A glutamate on a loop of the target, a DinB family protein from Acidobacteriota, makes a distinctive docking point: both the backbone and a side chain of an 80-residue minibinder hydrogen-bond to it. All structures and binding calls here come from prediction rather than measurement.

Target: MSFDAVTRESFLRRYRQGAALLRQAWNEVPAGARTWRPGEGKWSAHEVVIHCADSETYAAIRIRLLLGEAEPLVVGYDETAWAKRFDYHASDPELALHLVETARAHTAAMLDRLPEEAWGRMGRHTQSGPYGTDDWLRSYGEHLEIHAAQIRRNLAAWQNR

Starting binder: EEEILKEMEEEMERLVDSGKSMEAQAFKNLYYRVMDALEHGDDEAAFDIVASEKDNAKFSKVLMKLLKKLLKVLIKRGKE

The two are predicted to dock like this:
């Protein structure tokens, strides 16, 4: 599926703005609430921020594969396993936020140079089948908004515990 | 249809909160592929996408229920 130009521009703007939204939500969380998990199997605000950094690193690779490879293949990963195996609470949230900000700025600059016909390229995802540049853009254009909202729900739950 | 969208969005939030955003992303991509097929008048492709994923995909119980609802809608649409 190909987005029209208005829809694509909307997601590109959201992609550019998402890092600031994530940082704003993080800054709202008091130190005592940052590692609190709102329930069984759920992530703390801290874990969400670290996830966003690892996810953004992967996002940067995925879009380059879709644009640059003859037969793009996007490999899925186990988010829950990564959070545990790499002990996300041990990772530095400020370094993670800086990574997200820098990685998005670098990728967005490349996206701004793309001709119109570059959008609509298709590859495959190991878990979902057909996967193209518009799927990537929808997913990552929304991603940090979703996680900023998650952090705010965590804070509200902590305040009402 | 409207009910399906609401239930889908609620389950997406639950999946995100549980660290399963890739499952949520996979379902959303499936949904948009179905909607694109319908928008281009290819009801058979839309049906085939849903029917294929019902047999092969491993989604949450709520998402599998939504797939079955979507399949029923597509079958009814095909009958006119």
């Amino acid at each position: 599926m190909s987005f029209d130009a208005v829809t694509r521009e909307s997601f590109l703007r959201r992609y550019r703005q998402g890092a600031a939204l994530l940082r704003q939500a993080w800054n709202e969380v008091p130190a005592g609430a940052r590692t609190w998990r709102p329930g069984e199997g759920k992530w703390s605000a801290h874990e969400v921020v670290i996830h966003c950094a690892d996810s953004e690193t992967y996002a940067a690779i995925r879009i380059r594969l879709l644009l640059g490879e003859a037969e793009p293949l996007v490999v899925g990963y186990d988010e829950t396993a990564w959070a545990k195996r790499f002990d996300y609470h041990a990772s530095d949230p400020e370094l993670a936020l800086h990574l997200v900000e820098t990685a998005r700025a670098h990728t967005a600059a490349m996206l701004d140079r793309l001709p119109e016909e570059a959008w609509g390229r298709m590859g495959r995802h190991t878990q979902s089948g057909p996967y193209g540049t518009d799927d990537w853009l929808r997913s990552y254009g929304e991603h940090l908004e979703i996680h900023a909202a998650q952090i705010r729900r965590n804070l509200a739950a902590w305040q009402n515990r | 249809e409207e009910e399906i969208l609401k239930e889908m969005e609620e389950e997406m939030e639950r999946l995100v909160d549980s660290g399963k955003s890739m499952e949520a992303q996979a379902f959303k991509n499936l949904y948009y592929r179905v909607m694109d097929a319908l928008e281009h008048g290819d009801d058979e492709a839309a049906f085939d996408i849903v029917a294929s994923e019902k047999d092969n995909a491993k989604f949450s119980k709520v998402l599998m229920k939504l797939l079955k609802k979507l399949l029923k809608v597509l079958i009814k649409r095909g009958k006119e």

That glutamate is the target's Glu79, met by binder Ser21 and Met22 at the start of helix 2. The rest of that helix runs past the target's Asp135 to Glu142, while helix 1 faces its Ile146, Gln150 and Arg153. Substitutions are always in the binder, and each mutant is built from and compared with the incumbent, the best design so far.

## Mutant 1: positions 19, 20, 32

With methionine in place of Gly19, tyrosine in place of Lys20 and phenylalanine in place of Tyr32, the mutant scores far below the incumbent. No reliable pose emerges. Gly19's backbone bonded to target Thr80, and this loop may need glycine's flexibility, though no substitution is isolated.

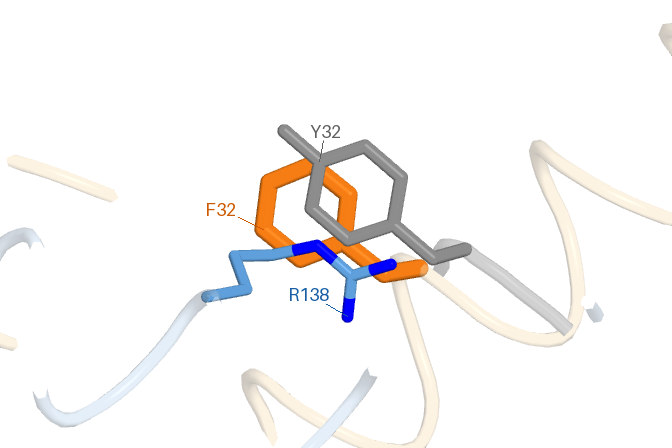
Phenylalanine in place of Tyr32 near target Arg138, overlaid on the earlier pose, with the old side chain gray, the new orange and the target blue. The close-ups each come from a single predicted structure, whose polar contacts are dashed; the text counts only contacts that most of the models share.

## Mutant 2: positions 13, 36

Glutamine in place of Glu13 and lysine in place of Asp36 are predicted to destabilize the complex. The docking becomes uncertain. Asp36 only grazed target Met1, so the likelier cause is that neutral glutamine cannot keep Glu13's salt bridge to target Arg153.

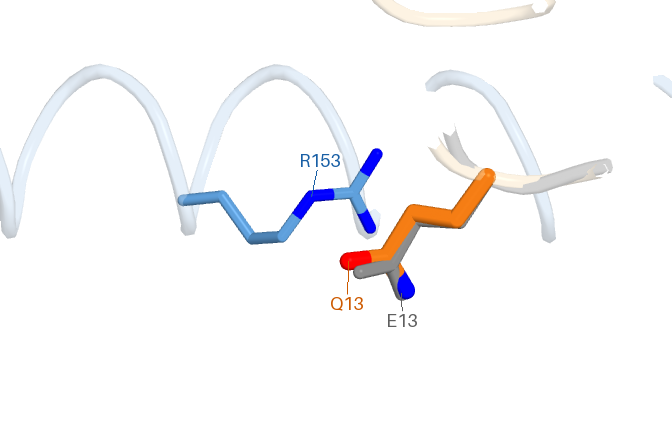
Glutamine in place of Glu13, beside target Arg153.

## Mutant 3: positions 17, 21

Glutamate in place of Asp17, with histidine in place of Ser21, makes binding far less likely, by the model. The binder cannot be placed with confidence. Asp17 paired with target Arg153 and Ser21 bonded to target Glu79; either spot may lack room for a larger side chain.

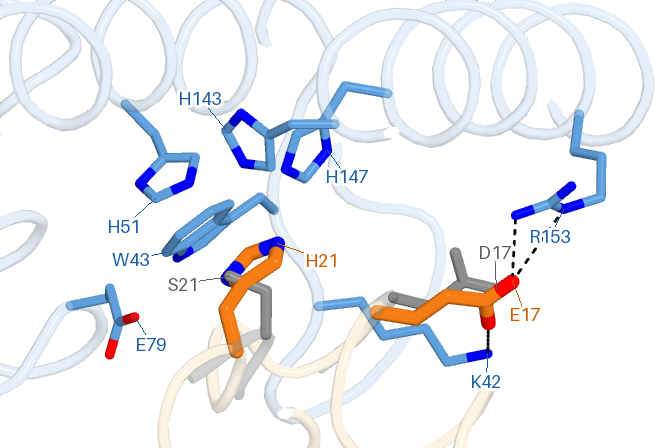
Glutamate and histidine in place of Asp17 and Ser21, near target Glu79 and Arg153.

## Mutant 4: positions 16, 19, 32

Threonine in place of Val16, arginine in place of Gly19 and aspartate in place of Tyr32 score far below the incumbent. Again the pose is unresolved. Threonine adds polarity where valine lay against target Ile146, and the loop loses its glycine, but their effects cannot be separated.

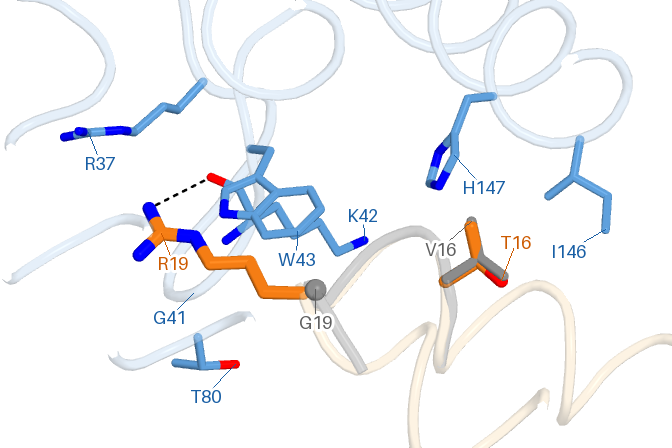
Threonine and arginine in place of Val16 and Gly19, near target Thr80 and Ile146.

## Mutant 5: position 25

Methionine in place of Gln25 is predicted to stabilize the complex, and becomes the incumbent. In helix 2, glutamine hydrogen-bonded to target Ser139. Methionine gives up that bond but lies against both Ser139 and target His143, suggesting that a flexible nonpolar chain fills this space better than an amide.

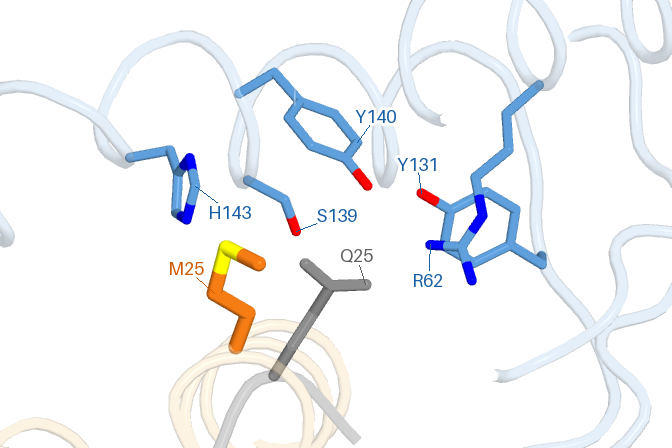
Methionine in place of Gln25, among target Ser139, Tyr140 and His143.

## Mutant 6: positions 16, 53

Isoleucine in place of Val16 and aspartate in place of Glu53 score level with the incumbent, which stays. Isoleucine reproduces valine's contacts with target Ile146 and Gln150, so the extra carbon seems tolerated. Position 53, in helix 3, loses only a glancing contact with target Ser128.

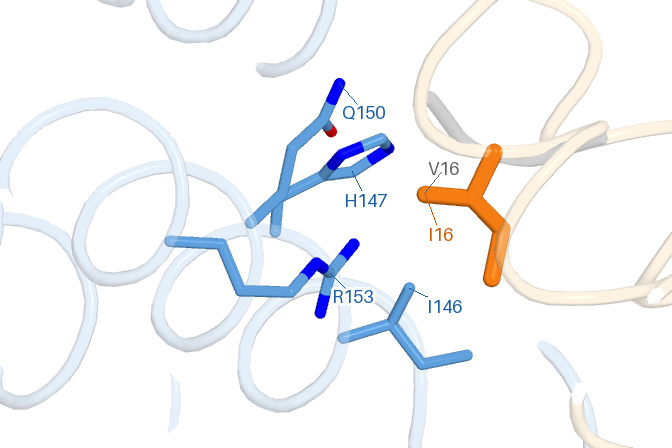
Isoleucine in place of Val16, against target Ile146 and Gln150.

## Mutant 7: position 33

With methionine in place of Arg33, binding is less likely, by the model. Arginine skimmed target Pro130 and Asp135; methionine settles against Pro130 alone. The contacts do not clearly explain the drop, although a polar group near Asp135 may matter.

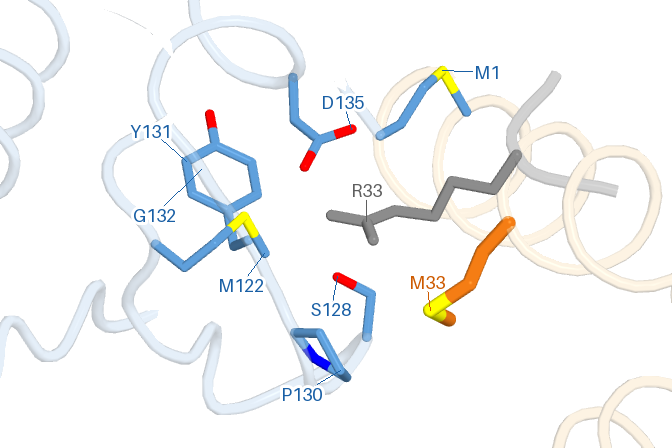
Methionine in place of Arg33, near target Pro130 and Asp135.

## Mutant 8: positions 17, 20, 22

Asparagine in place of Asp17, arginine in place of Lys20 and glutamine in place of Met22 are predicted to destabilize the complex greatly. Gln22 adds hydrogen bonds to target Arg62 and Tyr77, and position 20 remains peripheral. The salt bridge from position 17 to target Arg153 becomes a neutral hydrogen bond, plausibly the main cost.

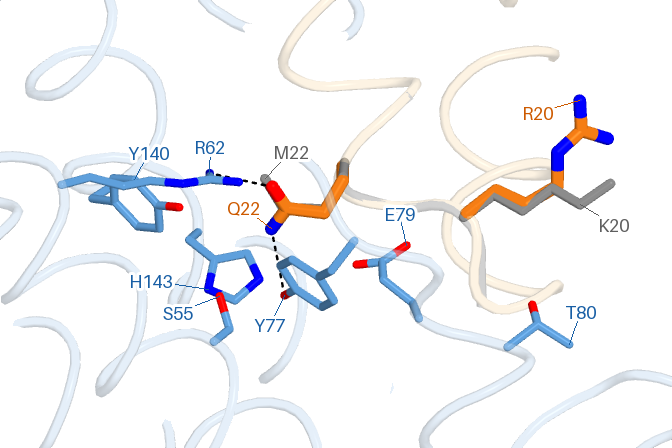
Arginine and glutamine in place of Lys20 and Met22, near target Arg62, Tyr77 and Glu79.

## Mutant 9: position 26

Leucine in place of Ala26 leaves the predicted stability about unchanged, and is not kept. Alanine hardly reached target Ser128, whereas leucine spreads over the target's His125, Gln127, Ser128 and Tyr131. There is room here, but filling it brings no evident gain.

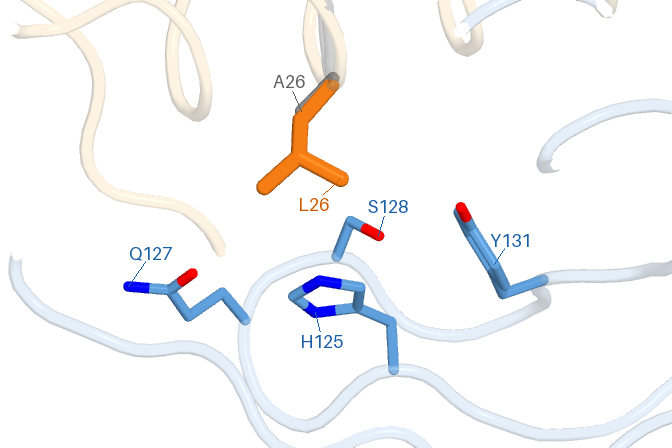
Leucine in place of Ala26, against target His125, Ser128 and Tyr131.

## Mutant 10: positions 13, 17

Leucine in place of Glu13 and alanine in place of Asp17 score far below the incumbent. Both salt bridges to target Arg153 vanish. Ala17 touches target Lys42 and forms a backbone bond with target Trp43, apparently a poor exchange for charge pairing.

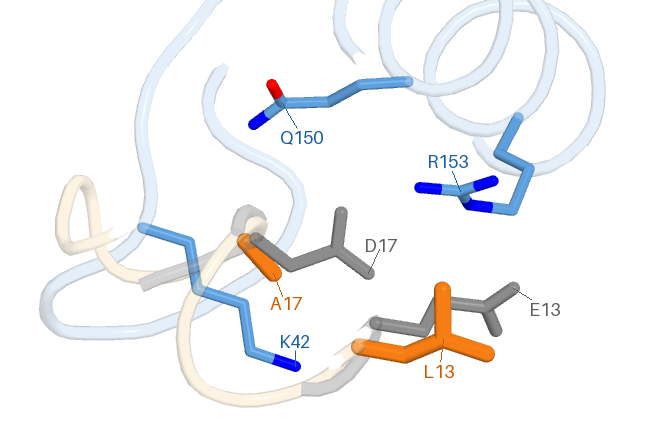
Leucine and alanine in place of Glu13 and Asp17, near target Lys42 and Arg153.

## Mutant 11: positions 28, 33

Histidine in place of Lys28, with isoleucine in place of Arg33, is predicted to destabilize the complex. Mostly uncharged, histidine keeps a hydrogen bond to target Glu142 but loses lysine's salt bridge. Isoleucine leaves target Pro130 and Asp135 and just brushes target Met1. Either loss could contribute.

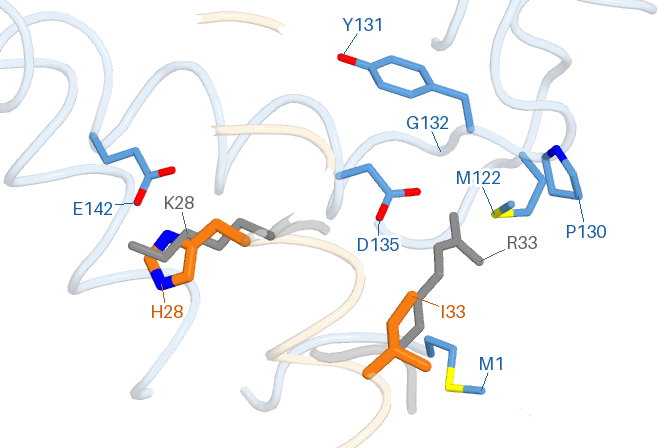
Histidine and isoleucine in place of Lys28 and Arg33, near target Asp135 and Glu142.

## Mutant 12: positions 22, 33

Glutamate in place of Met22 and tyrosine in place of Arg33 score above the incumbent, and both carry forward. Glu22 retains the backbone bond to target Glu79 and adds a salt bridge to target Arg62. Where arginine made only light contact, Tyr33 rests on the target's Met1, Pro130 and Asp135, hydrogen-bonding to Asp135 and the Met1 backbone. Both look useful, but neither is tested alone.

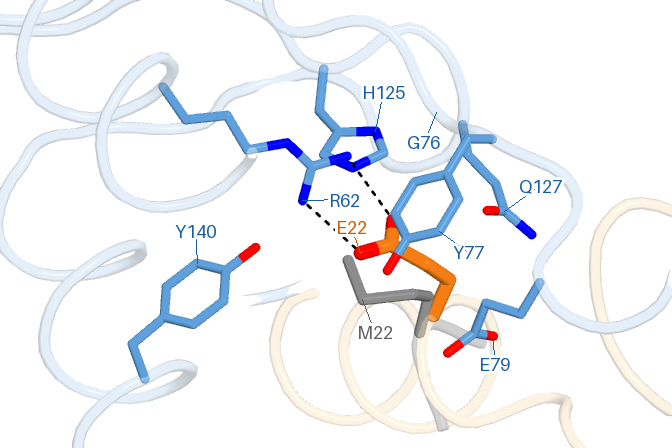
Glutamate in place of Met22, near target Arg62, Tyr77 and Glu79.

## Mutant 13: position 32

By the model, aspartate in place of Tyr32 makes binding less likely. It gains a salt bridge to target Arg138 but loses the ring's contact with target Met1, and binder Glu22 now sits near the like-charged target Glu79. The new ion pair may not repay these costs.

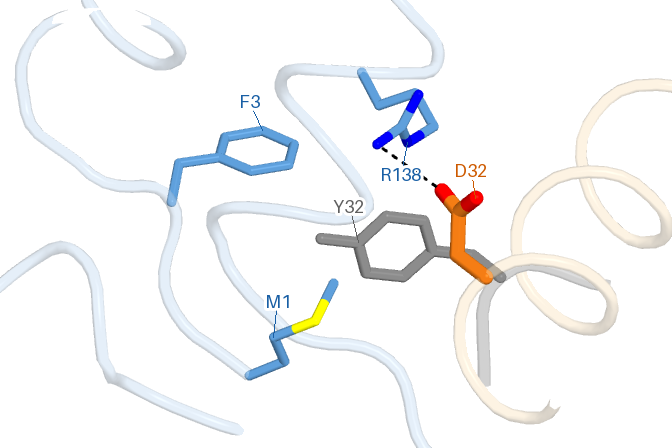
Aspartate in place of Tyr32, near target Met1 and Arg138.

## Mutant 14: positions 13, 26

Tyrosine in place of Glu13 and methionine in place of Ala26 score below the incumbent. Met26 gains contact with target His125 and Ser128, but Tyr13 scarcely reaches target Arg153. The missing salt bridge is the likelier cause, consistent with earlier mutants lacking Glu13.

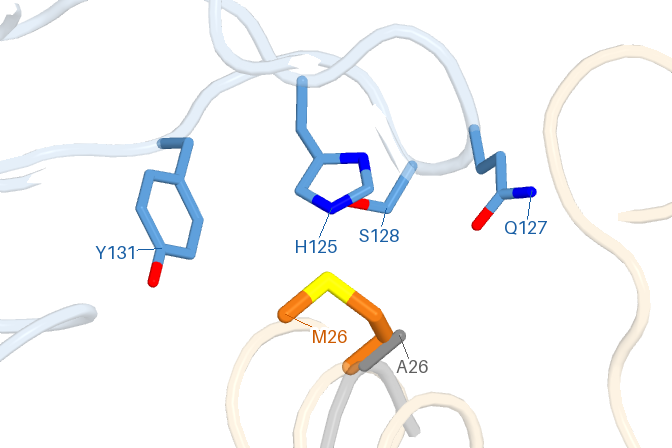
Methionine in place of Ala26, near target His125 and Ser128.

## Mutant 15: positions 26, 53, 58

Leucine in place of Ala26, glutamine in place of Glu53 and alanine in place of Lys58 are predicted to stabilize the complex, and all enter the incumbent. Leu26 covers target His125, Ser128 and Tyr131, and Gln53 grazes Ser128. Shortening Lys58 loosens its contact with target Gln127, whose backbone now bonds to binder Asn56. Leucine alone made no difference earlier, so the gain may depend on its companions or the changed background.

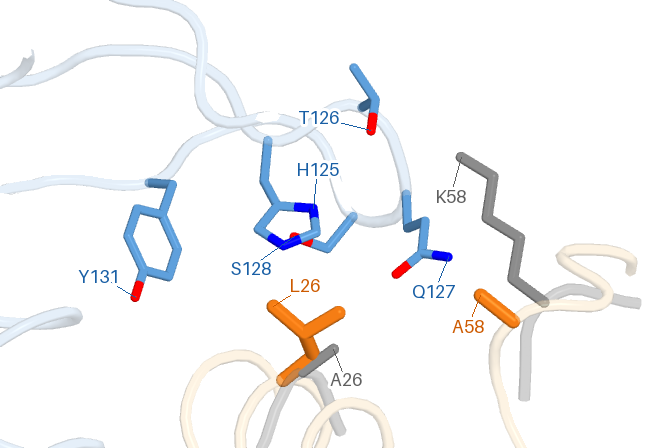
Leucine and alanine in place of Ala26 and Lys58, near target His125, Gln127 and Tyr131.

## Mutant 16: position 32

Aspartate in place of Tyr32 this time scores even with the incumbent, which is retained. It again trades contact with target Met1 for a salt bridge to target Arg138. The cost of that trade seems to depend on the background, for reasons the contacts leave unclear.

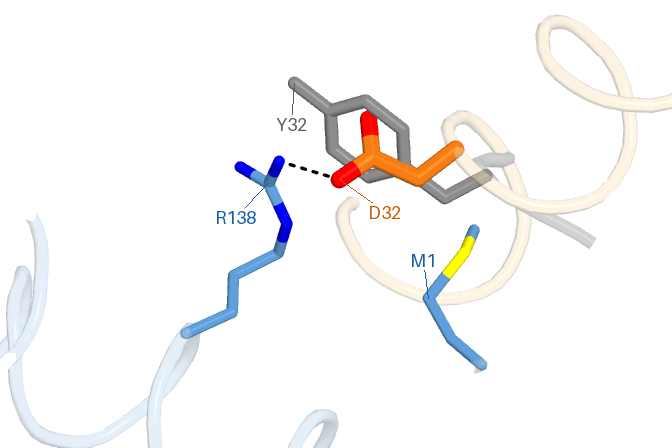
Aspartate in place of Tyr32, beside target Met1 and Arg138.

## Mutant 17: positions 16, 32, 33

With alanine in place of Val16, arginine in place of Tyr32 and glutamine in place of Tyr33, binding is less likely, by the model. Alanine only skims target Ile146 and Gln150, and Arg32 lies against the like-charged target Arg138. Gln33 keeps the bond to target Asp135, but both positions lose target Met1. Thinner packing may explain the decline.

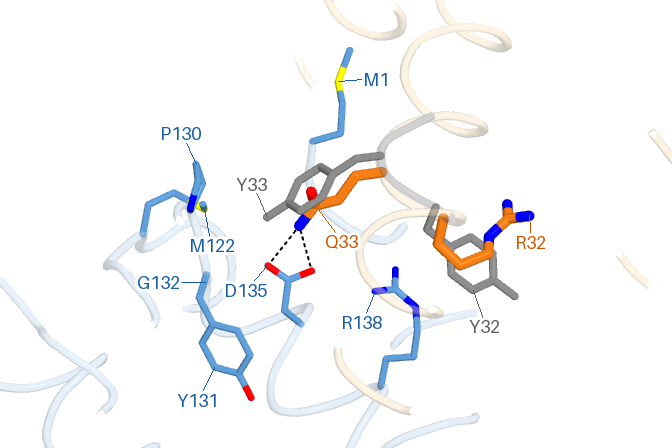
Arginine and glutamine in place of Tyr32 and Tyr33, near target Met1, Asp135 and Arg138.

## What the target wants

Mutant 15 is the best overall, scoring far above the start with a confidently predicted interface. It carries Glu22, Met25, Leu26, Tyr33, Gln53 and Ala58.

Final binder: EEEILKEMEEEMERLVDSGKSEEAMLFKNLYYYVMDALEHGDDEAAFDIVASQKDNAAFSKVLMKLLKKLLKVLIKRGKE

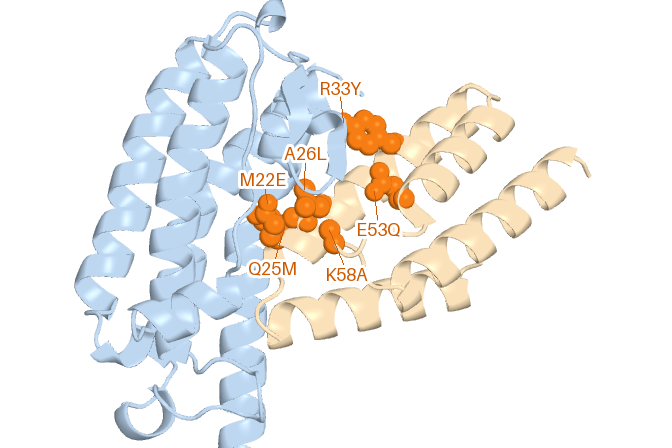
The final complex, target pale blue and binder pale orange, with side chains that differ from the start as orange spheres.

The predictions favor acids at binder positions 13 and 17 for target Arg153, and valine or isoleucine at 16 against target Ile146. They favor keeping Gly19 and Ser21 beside target Thr80 and Glu79, although these were only changed in combination.

Along helix 2, methionine at 25 is the only gain isolated by a single substitution. The favored design also pairs Glu22 with target Arg62, despite nearby Glu79, and Lys28 with target Glu142. Leu26 covers the target's His125 and Tyr131, while Tyr33 offers both a ring and a hydroxyl near target Asp135. Tyrosine is the safer choice at 32, where aspartate at best breaks even.

The predictions argue against neutralizing the acids that face Arg153, enlarging positions 19 and 21, or putting a purely aliphatic side chain at 33. Added contact alone does not assure better predicted binding.